# A nanobody on the strands and helix of a carboxypeptidase regulatory-like domain

The surface covered by this nanobody combines β-strands, a neighbouring helix and their loops, with hydrophobic side chains lying among charged ones. It belongs to a carboxypeptidase regulatory-like domain-containing protein from Alcaligenaceae.

Target sequence: MMKTIRFRRSLAAMLVFGAGLSVAYADMPPVQQQGNVQFVTGGVGLDESTSMKAAEKDYSLSMVFAKRRDGQNDYTADVPVTITDSKGATVLQTTTGGPYLLVKLPPGTYKITATYDGKAMTRQATVSKGSHDRLGFEW

Starting nanobody: QLQLVESGGGLVQAGGSMRLSCAASRNIDFMYVGWHRQAPGKQRELVAKILADLITYADSVKGRFTISRDNTKNTVYLQMNSLKVEDTAVYYCAAREGIDGRLYWGQGTQVTVSS

Predicted structure:
């Protein structure tokens, strides 16, 4: 396997992986964190969506966001999403950076509210250890 | 670019069954995938679509057709049961990926239902 190494430009880094590191490293959006919840959002373009699909197995909840156009689905972004636990506490509040949102959640029951064009949609997910749930949101 | 190839069409008697396949050149797990059809002299119409766990059917095929996918083969299926002469059409697979909204189409497969 051919490898192209690239480091982020870090002035202090003696071992640098970044822009020179090959496409052999995934074109993932940055992993983000709120409290104890890790998440990734994006999927704009082929490389990013492919990388997010490959990473799906590492997340307990995968979500896709679309709007209808002429009886067909059209992907969307900039969707405000709120996830609350069974006690009503907010565990994640973010805005999507593309059609996909991947979230690491501990086992439990969660309510996911996503809003597009002023229209809220709420779905429930029950996360078990080692499970992967996939949910669609369509307006 | 994403390529879609339909197969499984042909001639079938009314009341019969047929399964169409749409093979994709790469992973389609999170993609919108839809089956459309176009009868002679008619506009192309949606038959069935799948997005994650959401599945939608046209009223004219509900209860007779089933869309499904096998992500290990990058393939989406359309199982067609209780076929009627009015189901005669060219059937096209379509998929959409990314924010740009581009819809990719296959070349189609002919389904002909004889009475």
């Amino acid at each position: 396997m051919m490898k192209t190494i690239r480091f982020r430009r870090s002035l202090a880094a003696m071992l640098v992986f970044g822009a020179g590191l090959s496409v052999a490293y995934a074109d993932m959006p940055p992993v983000q964190q709120q409290g104890n919840v890790q998440f990734v959002t994006g999927g704009v373009g082929l490389d990013e969506s492919t990388s997010m699909k490959a990473a799906e197995k590492d997340y307990s909840l995968s979500m896709v966001f679309a709007k209808r156009r002429d009886g067909q689905n059209d992907y969307t972004a900039d969707v405000p999403v709120t996830i609350t636990d069974s006690k009503g506490a907010t565990v994640l509040q973010t805005t999507t950076g593309g059609p996909y949102l991947l979230v690491k959640l501990p086992p439990g029951t969660y309510k996911i509210t996503a809003t597009y064009d002023g229209k809220a949609m709420t779905r429930q997910a029950t996360v078990s250890k080692g499970s992967h749930d996939r949910l669609g949101f369509e307006w | 670019q994403l390529q879609l190839v339909e197969s499984g069409g042909g001639l079938v008697q009314a009341g019969g069954s047929m399964r169409l396949s749409c093979a994709a050149s790469r992973n389609i797990d999170f993609m919108y995938v839809g089956w459309h059809r176009q009868a002679p002299g008619k506009q192309r119409e949606l038959v069935a679509k799948i997005l994650a766990d959401l599945i939608t059917y046209a009223d004219s095929v509900k209860g007779r057709f089933t869309i499904s996918r096998d992500n290990t083969k990058n393939t989406v299926y359309l199982q067609m049961n209780s076929l009627k002469v009015e189901d005669t059409a060219v059937y096209y697979c379509a998929a959409r990926e990314g924010i740009d909204g581009r819809l990719y189409w296959g070349q189609g497969t002919q389904v002909t239902v004889s009475s």

Binding has not been measured; all structures and effects here are computed predictions. Numbering is sequential along each chain and follows no antibody scheme. Each step alters the template, meaning the best design so far, in its binding loops CDR1, CDR2 or CDR3.

## The strands around target Val64 and Tyr75

The first step is Y32F+L51G+E97A. Binder Tyr32 rests against target Asn73 and makes a backbone hydrogen bond to Tyr75, binder Leu51 meets target Val64, and binder Glu97 grazes the helix. Predicted binding of this mutant is greatly diminished, and no reliable complex emerges. Glycine may leave the valine uncovered, although the three changes cannot be separated.

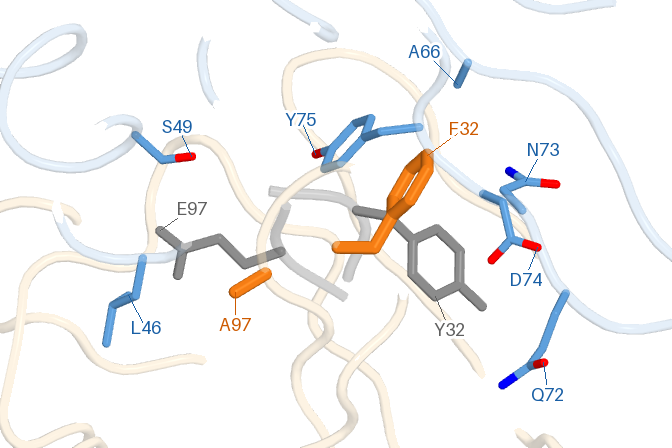
Y32F and E97A near target Leu46, Asn73 and Tyr75, with old side chains gray, new ones orange and target residues blue. The close-ups each come from a single predicted structure, whose polar contacts are dashed; the text goes by what most predictions agree on, which may be fewer bonds.

Y32R+K49T replaces the same tyrosine along with binder Lys49, which hydrogen-bonds to target Asn73 and pairs with Glu138. The variant behaves as a compromised binder in the prediction, with no settled placement. Losing the salt bridge while adding a positive charge elsewhere could be responsible.

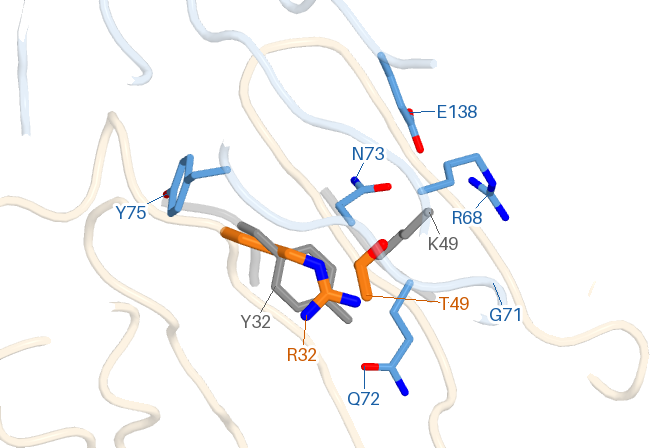
Y32R and K49T beside target Arg68, Asn73 and Glu138.

In A52L+R96S+I99F, the binder exchanges Ala52, which touches target Leu135; Arg96, salt-bridged to target Asp74; and Ile99, which lies against target Val44, Tyr75 and Thr76. Computed binding is down against the template. The complex is too uncertain to show which change matters.

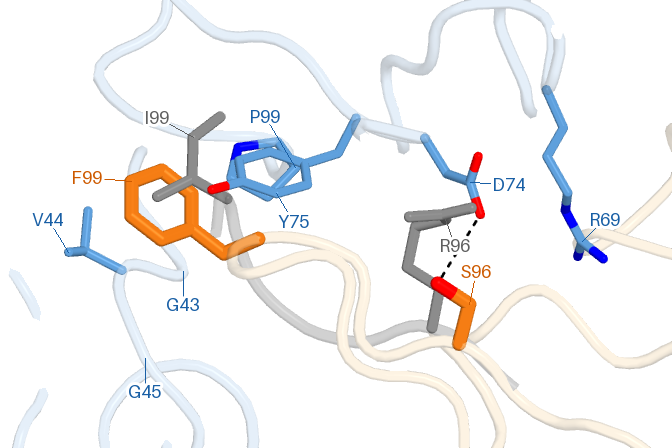
I99F and R96S with target Val44, Asp74 and Tyr75.

D29H+L51Y alters the leucine on target Val64 together with binder Asp29, which forms salt bridges to target Lys53 and Arg134 near the like-charged Glu56. The pair appears highly detrimental to modelled binding, and no dependable arrangement is found. One possible cost is burying a tyrosine hydroxyl without a hydrogen-bond partner.

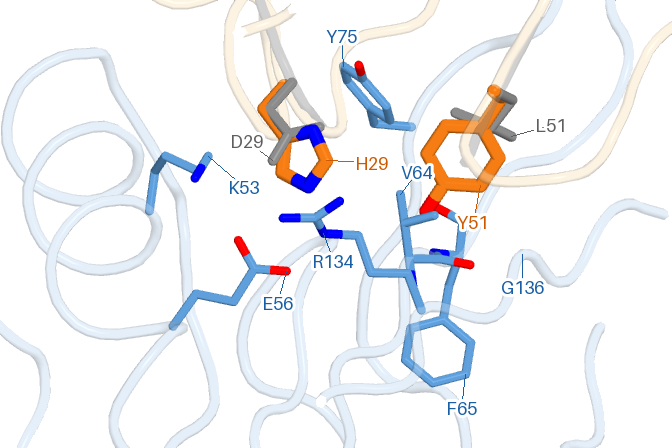
L51Y and D29H, overlaid on the template's pose, near target Lys53, Val64 and Arg134.

L54A+I99F shortens binder Leu54, which covers target Gly136, and enlarges Ile99 beside target Tyr75. With these changes in place, binding is predicted to be weaker, and the docking is uncertain. Glycine leaves the strand's backbone accessible, and alanine may be too short to cover it.

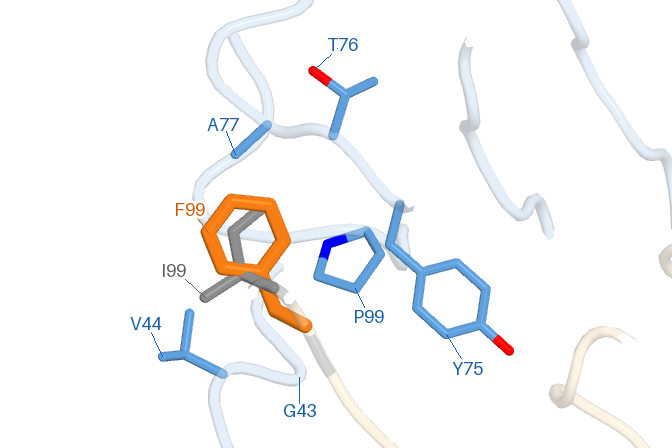
I99F among target Val44, Tyr75 and Pro99.

R26L+L51T involves binder Arg26, which only brushes target Leu46, and again the leucine on target Val64. The mutant's expected binding is sharply diminished, with no well-defined complex. Because the arginine makes so little contact, the likelier cause is a short, polar threonine at a hydrophobic site.

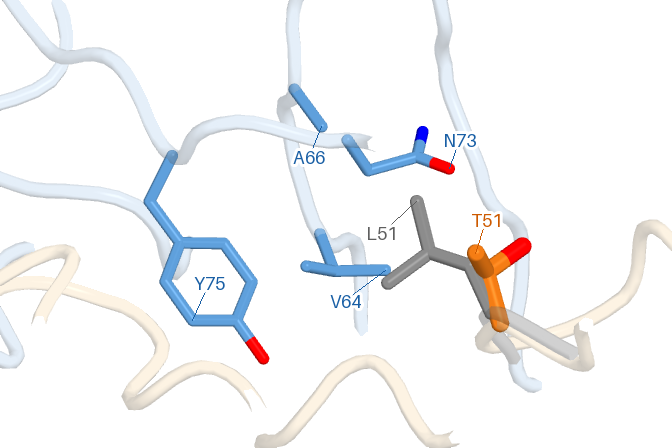
L51T, superposed on the template's pose, with target Val64, Ala66 and Tyr75.

L51Y+D53E+G101A returns to that leucine. Binder Asp53 pairs with target Arg123, touches Leu135 and hydrogen-bonds to the Gly136 backbone, while binder Gly101 skims target Asp74. The variant is modelled as a severely compromised binder and cannot be placed reliably. The tyrosine is again suspect, and glutamate's extra length could also misalign the carboxylate.

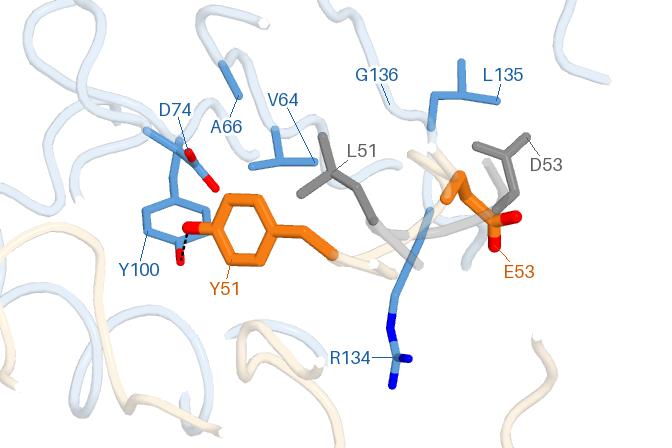
L51Y and D53E near target Val64, Leu135 and Gly136.

## The helix and the charged rim

E97F+G98M enlarges two binder residues in glancing contact with the target, Glu97 at the helix and Gly98 near target Gly43 and Tyr75. Predicted binding is flat, so the template stays. The phenylalanine reaches target Leu46 and the methionine target Tyr100, but binder Phe30 leaves target Arg134 and binder Tyr32 loses its backbone hydrogen bond. Gains and losses may cancel.

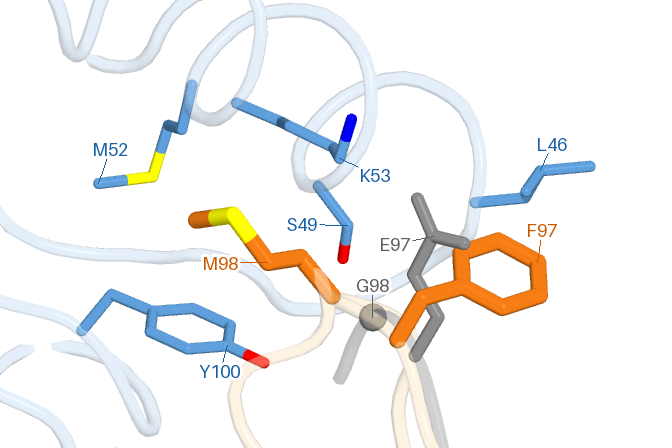
G98M and E97F by target Leu46 and Tyr100, with the template laid onto the new pose.

A52D+D53M+E97L changes the alanine on target Leu135, the aspartate paired with target Arg123 and the glutamate near the helix. The combination appears detrimental to computed binding. The nanobody shifts: its Asp52 pairs with target Lys53 and Arg134, its Asp29 loses that arginine, and its Met53 spreads over target Val64 and Arg134 to Gly136. These contacts apparently fail to replace the polar anchoring of binder Asp53.

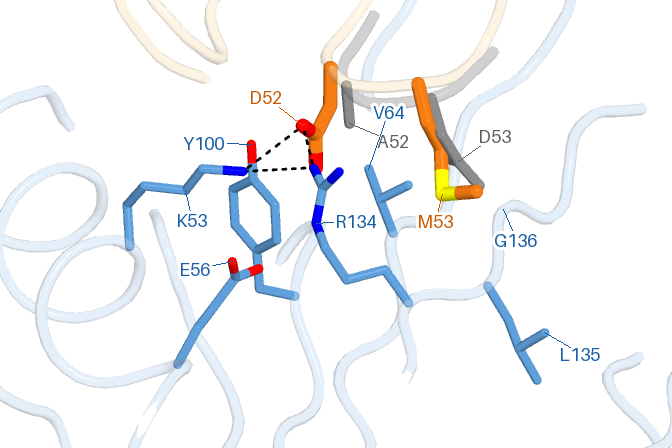
D53M and A52D near target Lys53, Arg134 and Leu135, with the template laid onto the new pose.

D29I+R96Y removes the binder charges that pair with target Lys53 and Arg134 and with target Asp74, respectively. With both in place, predicted binding is about the same, and the template is kept. Isoleucine leans on target Lys53, Glu56 and Arg134, while tyrosine hydrogen-bonds to target Asp74. These salt bridges seem replaceable, as is common where water competes for the charges.

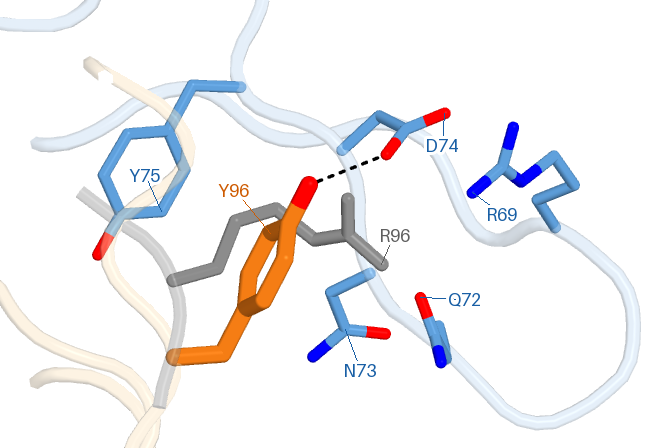
R96Y beside target Asn73, Asp74 and Tyr75.

## The loops and strands flanking target Tyr75

I99F+G101S changes the isoleucine on target Val44, Tyr75 and Thr76 and the glycine near target Asp74. The mutant's predicted binding is enhanced, and it becomes the template. Binder Phe99 keeps those partners and adds target Ala77 and Pro99, while binder Ser101 makes no lasting contact. The broader packing may help, but I99F also occurs in two earlier weakened variants, so its accompanying changes seem to matter.

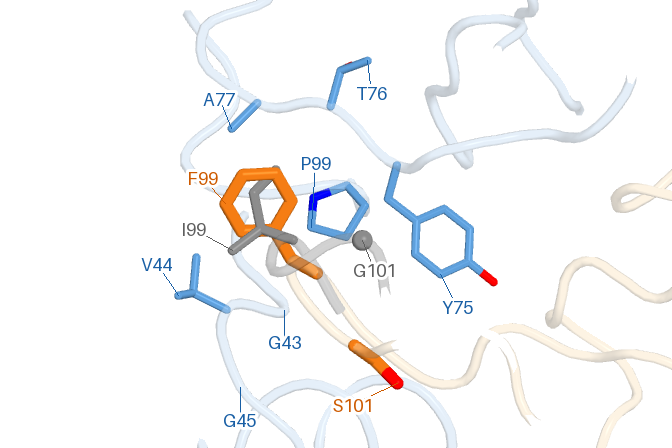
I99F and G101S with target Val44, Tyr75, Ala77 and Pro99.

Y32H+D53N replaces binder Tyr32, now against target Gln72, Asn73 and Tyr75, and neutralizes the aspartate facing target Arg123. The variant behaves as a badly compromised binder in the calculation and lacks a trustworthy orientation. Asparagine preserves aspartate's shape but cannot form its salt bridge, a plausible cause alongside the smaller ring at position 32.

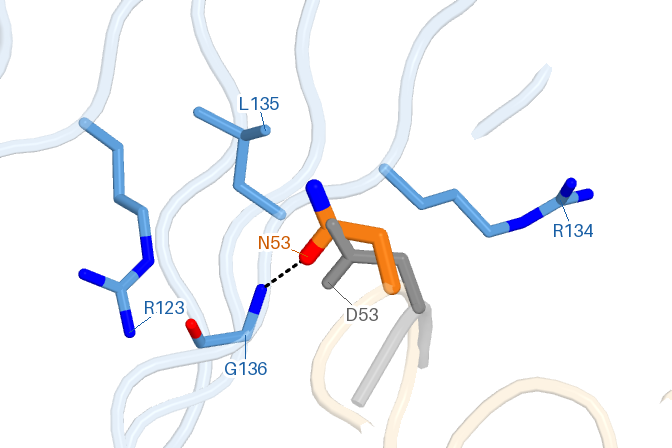
D53N beside target Arg123, Leu135 and Gly136.

L51F+R96S+F99S exchanges the leucine on target Val64, the arginine paired with target Asp74 and the newly installed phenylalanine by target Pro99. Modelled binding is up, and all three changes are carried forward. Binder Phe51 spans target Val64, Ala66, Asn73, Tyr75, Gly136 and Glu138. Binder Ser96 hydrogen-bonds to target Tyr75, and binder Ser99 to target Ser49 and the Gly43 backbone. A ring without a hydroxyl probably suits the strand face, while the serines supply polar contacts and remove a positive charge near target Arg69. Their individual shares are unknown.

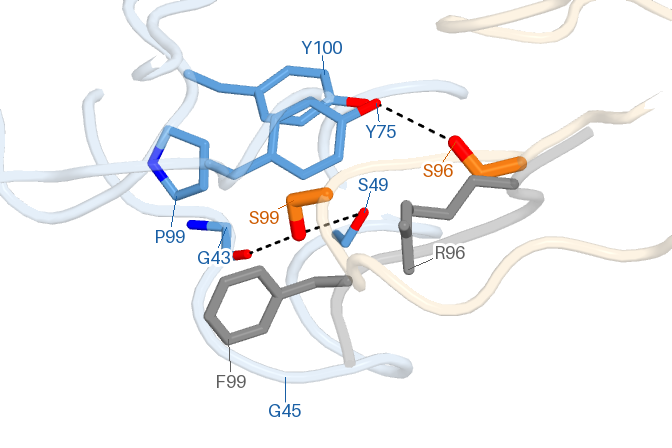
F99S and R96S near target Gly43, Ser49 and Tyr75, with the previous template laid onto the new pose.

M31I+D100G alters binder Met31, which touches target Lys53, Val64, Tyr75, Tyr100 and Arg134, and binder Asp100, which hardly reaches the target. The pair appears beneficial to predicted binding and enters the template. Isoleucine keeps all those partners except Tyr100, glycine remains peripheral, and binder Ser96 loses its hydrogen bond. The contacts do not clearly explain the gain.

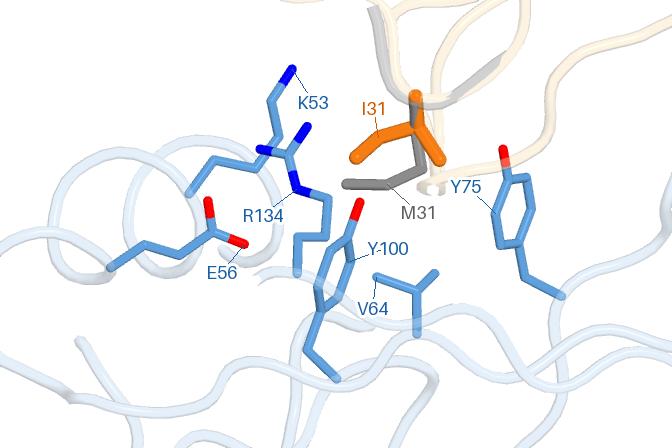
M31I among target Lys53, Val64, Tyr75 and Arg134.

L54D+S99N+S101D replaces the leucine over target Gly136, the serine bonded to target Gly43 and Ser49, and the serine brushing target Leu46. With these in place, binding is expected to be much weaker. Binder Asp54 gains a salt bridge to target Arg123 and binder Asp101 barely engages, while binder Asn99 rests on target Leu46 without the serine's hydrogen bonds. The lost fit probably outweighs the new charge pair.

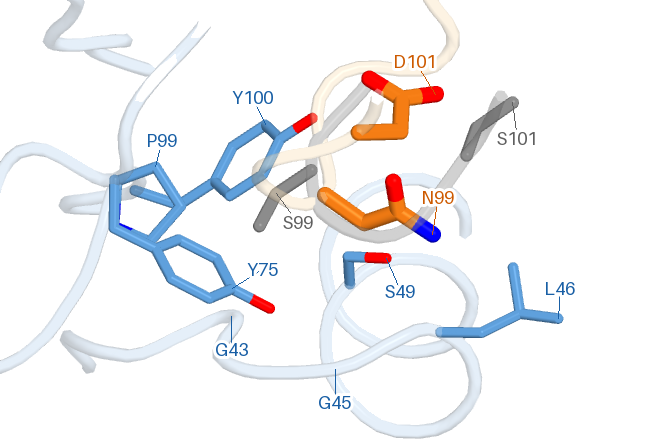
S99N and S101D near target Gly43, Leu46 and Ser49.

## Across the face of the strands

D29G+D53Y removes the binder aspartates paired with target Arg134 and Arg123, respectively. Computed binding of the mutant is greatly diminished, with no credible complex. Position 29 has already tolerated losing its charge, so suspicion falls on position 53, though glycine could also loosen CDR1.

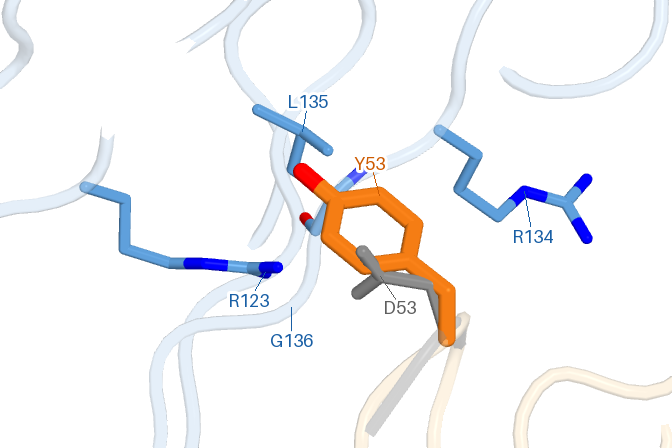
D53Y, overlaid on the template's pose, with target Arg123, Arg134 and Gly136.

F51L+S99L puts leucine in place of both the ring spanning the target's strands and the serine bonded to target Gly43. The variant is predicted to be a far poorer binder. Binder Leu51 retains only target Asn73 and Glu138, while binder Leu99 gives up the hydrogen bonds and reaches target Val64 and Ala66. CDR3 seems to move onto the vacated patch at the expense of its own anchoring.

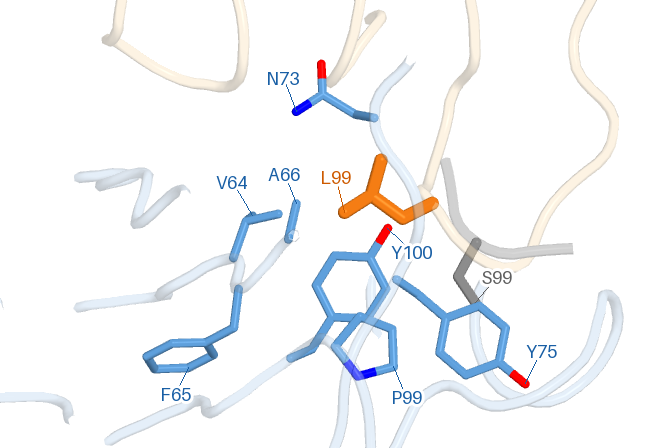
S99L with target Val64, Ala66, Tyr75 and Pro99.

## The interface as a whole

The best design is the template formed by the M31I+D100G step. Relative to the start it carries M31I+L51F+R96S+I99S+D100G+G101S, and it is predicted to bind far better, through a confidently modelled interface.

Final nanobody: QLQLVESGGGLVQAGGSMRLSCAASRNIDFIYVGWHRQAPGKQRELVAKIFADLITYADSVKGRFTISRDNTKNTVYLQMNSLKVEDTAVYYCAASEGSGSRLYWGQGTQVTVSS

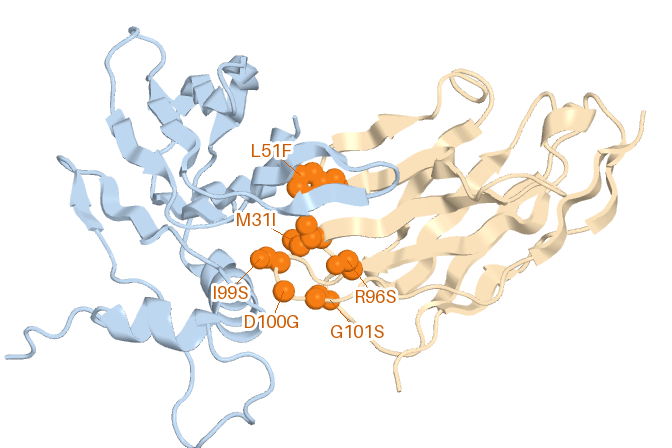
The final complex, with the target pale blue, the binder pale orange and side chains that differ from the start as orange spheres.

The predictions favor a hydrophobic centre, with binder Phe51 and Ile31 covering target Val64 and Tyr75. Around it they favor well-placed polar groups: binder Asp53 at target Arg123 and the Gly136 backbone, binder Lys49 at target Asn73 and Glu138, and, when Phe51 is present, a small hydrogen-bonding Ser99 at target Gly43 and Ser49. Binder Tyr32 and Leu54 cover the edges, whereas the charges at binder positions 29 and 96 appear replaceable.

The predictions disfavor variants with glycine, threonine or tyrosine at binder position 51, any tested replacement of Asp53, Tyr32 or Leu54, and asparagine or leucine in place of Ser99. Every step combines changes, so these preferences are inferences. Together they suggest that covering the central patch while keeping its polar anchors matters more than adding salt bridges or bulk at the rim.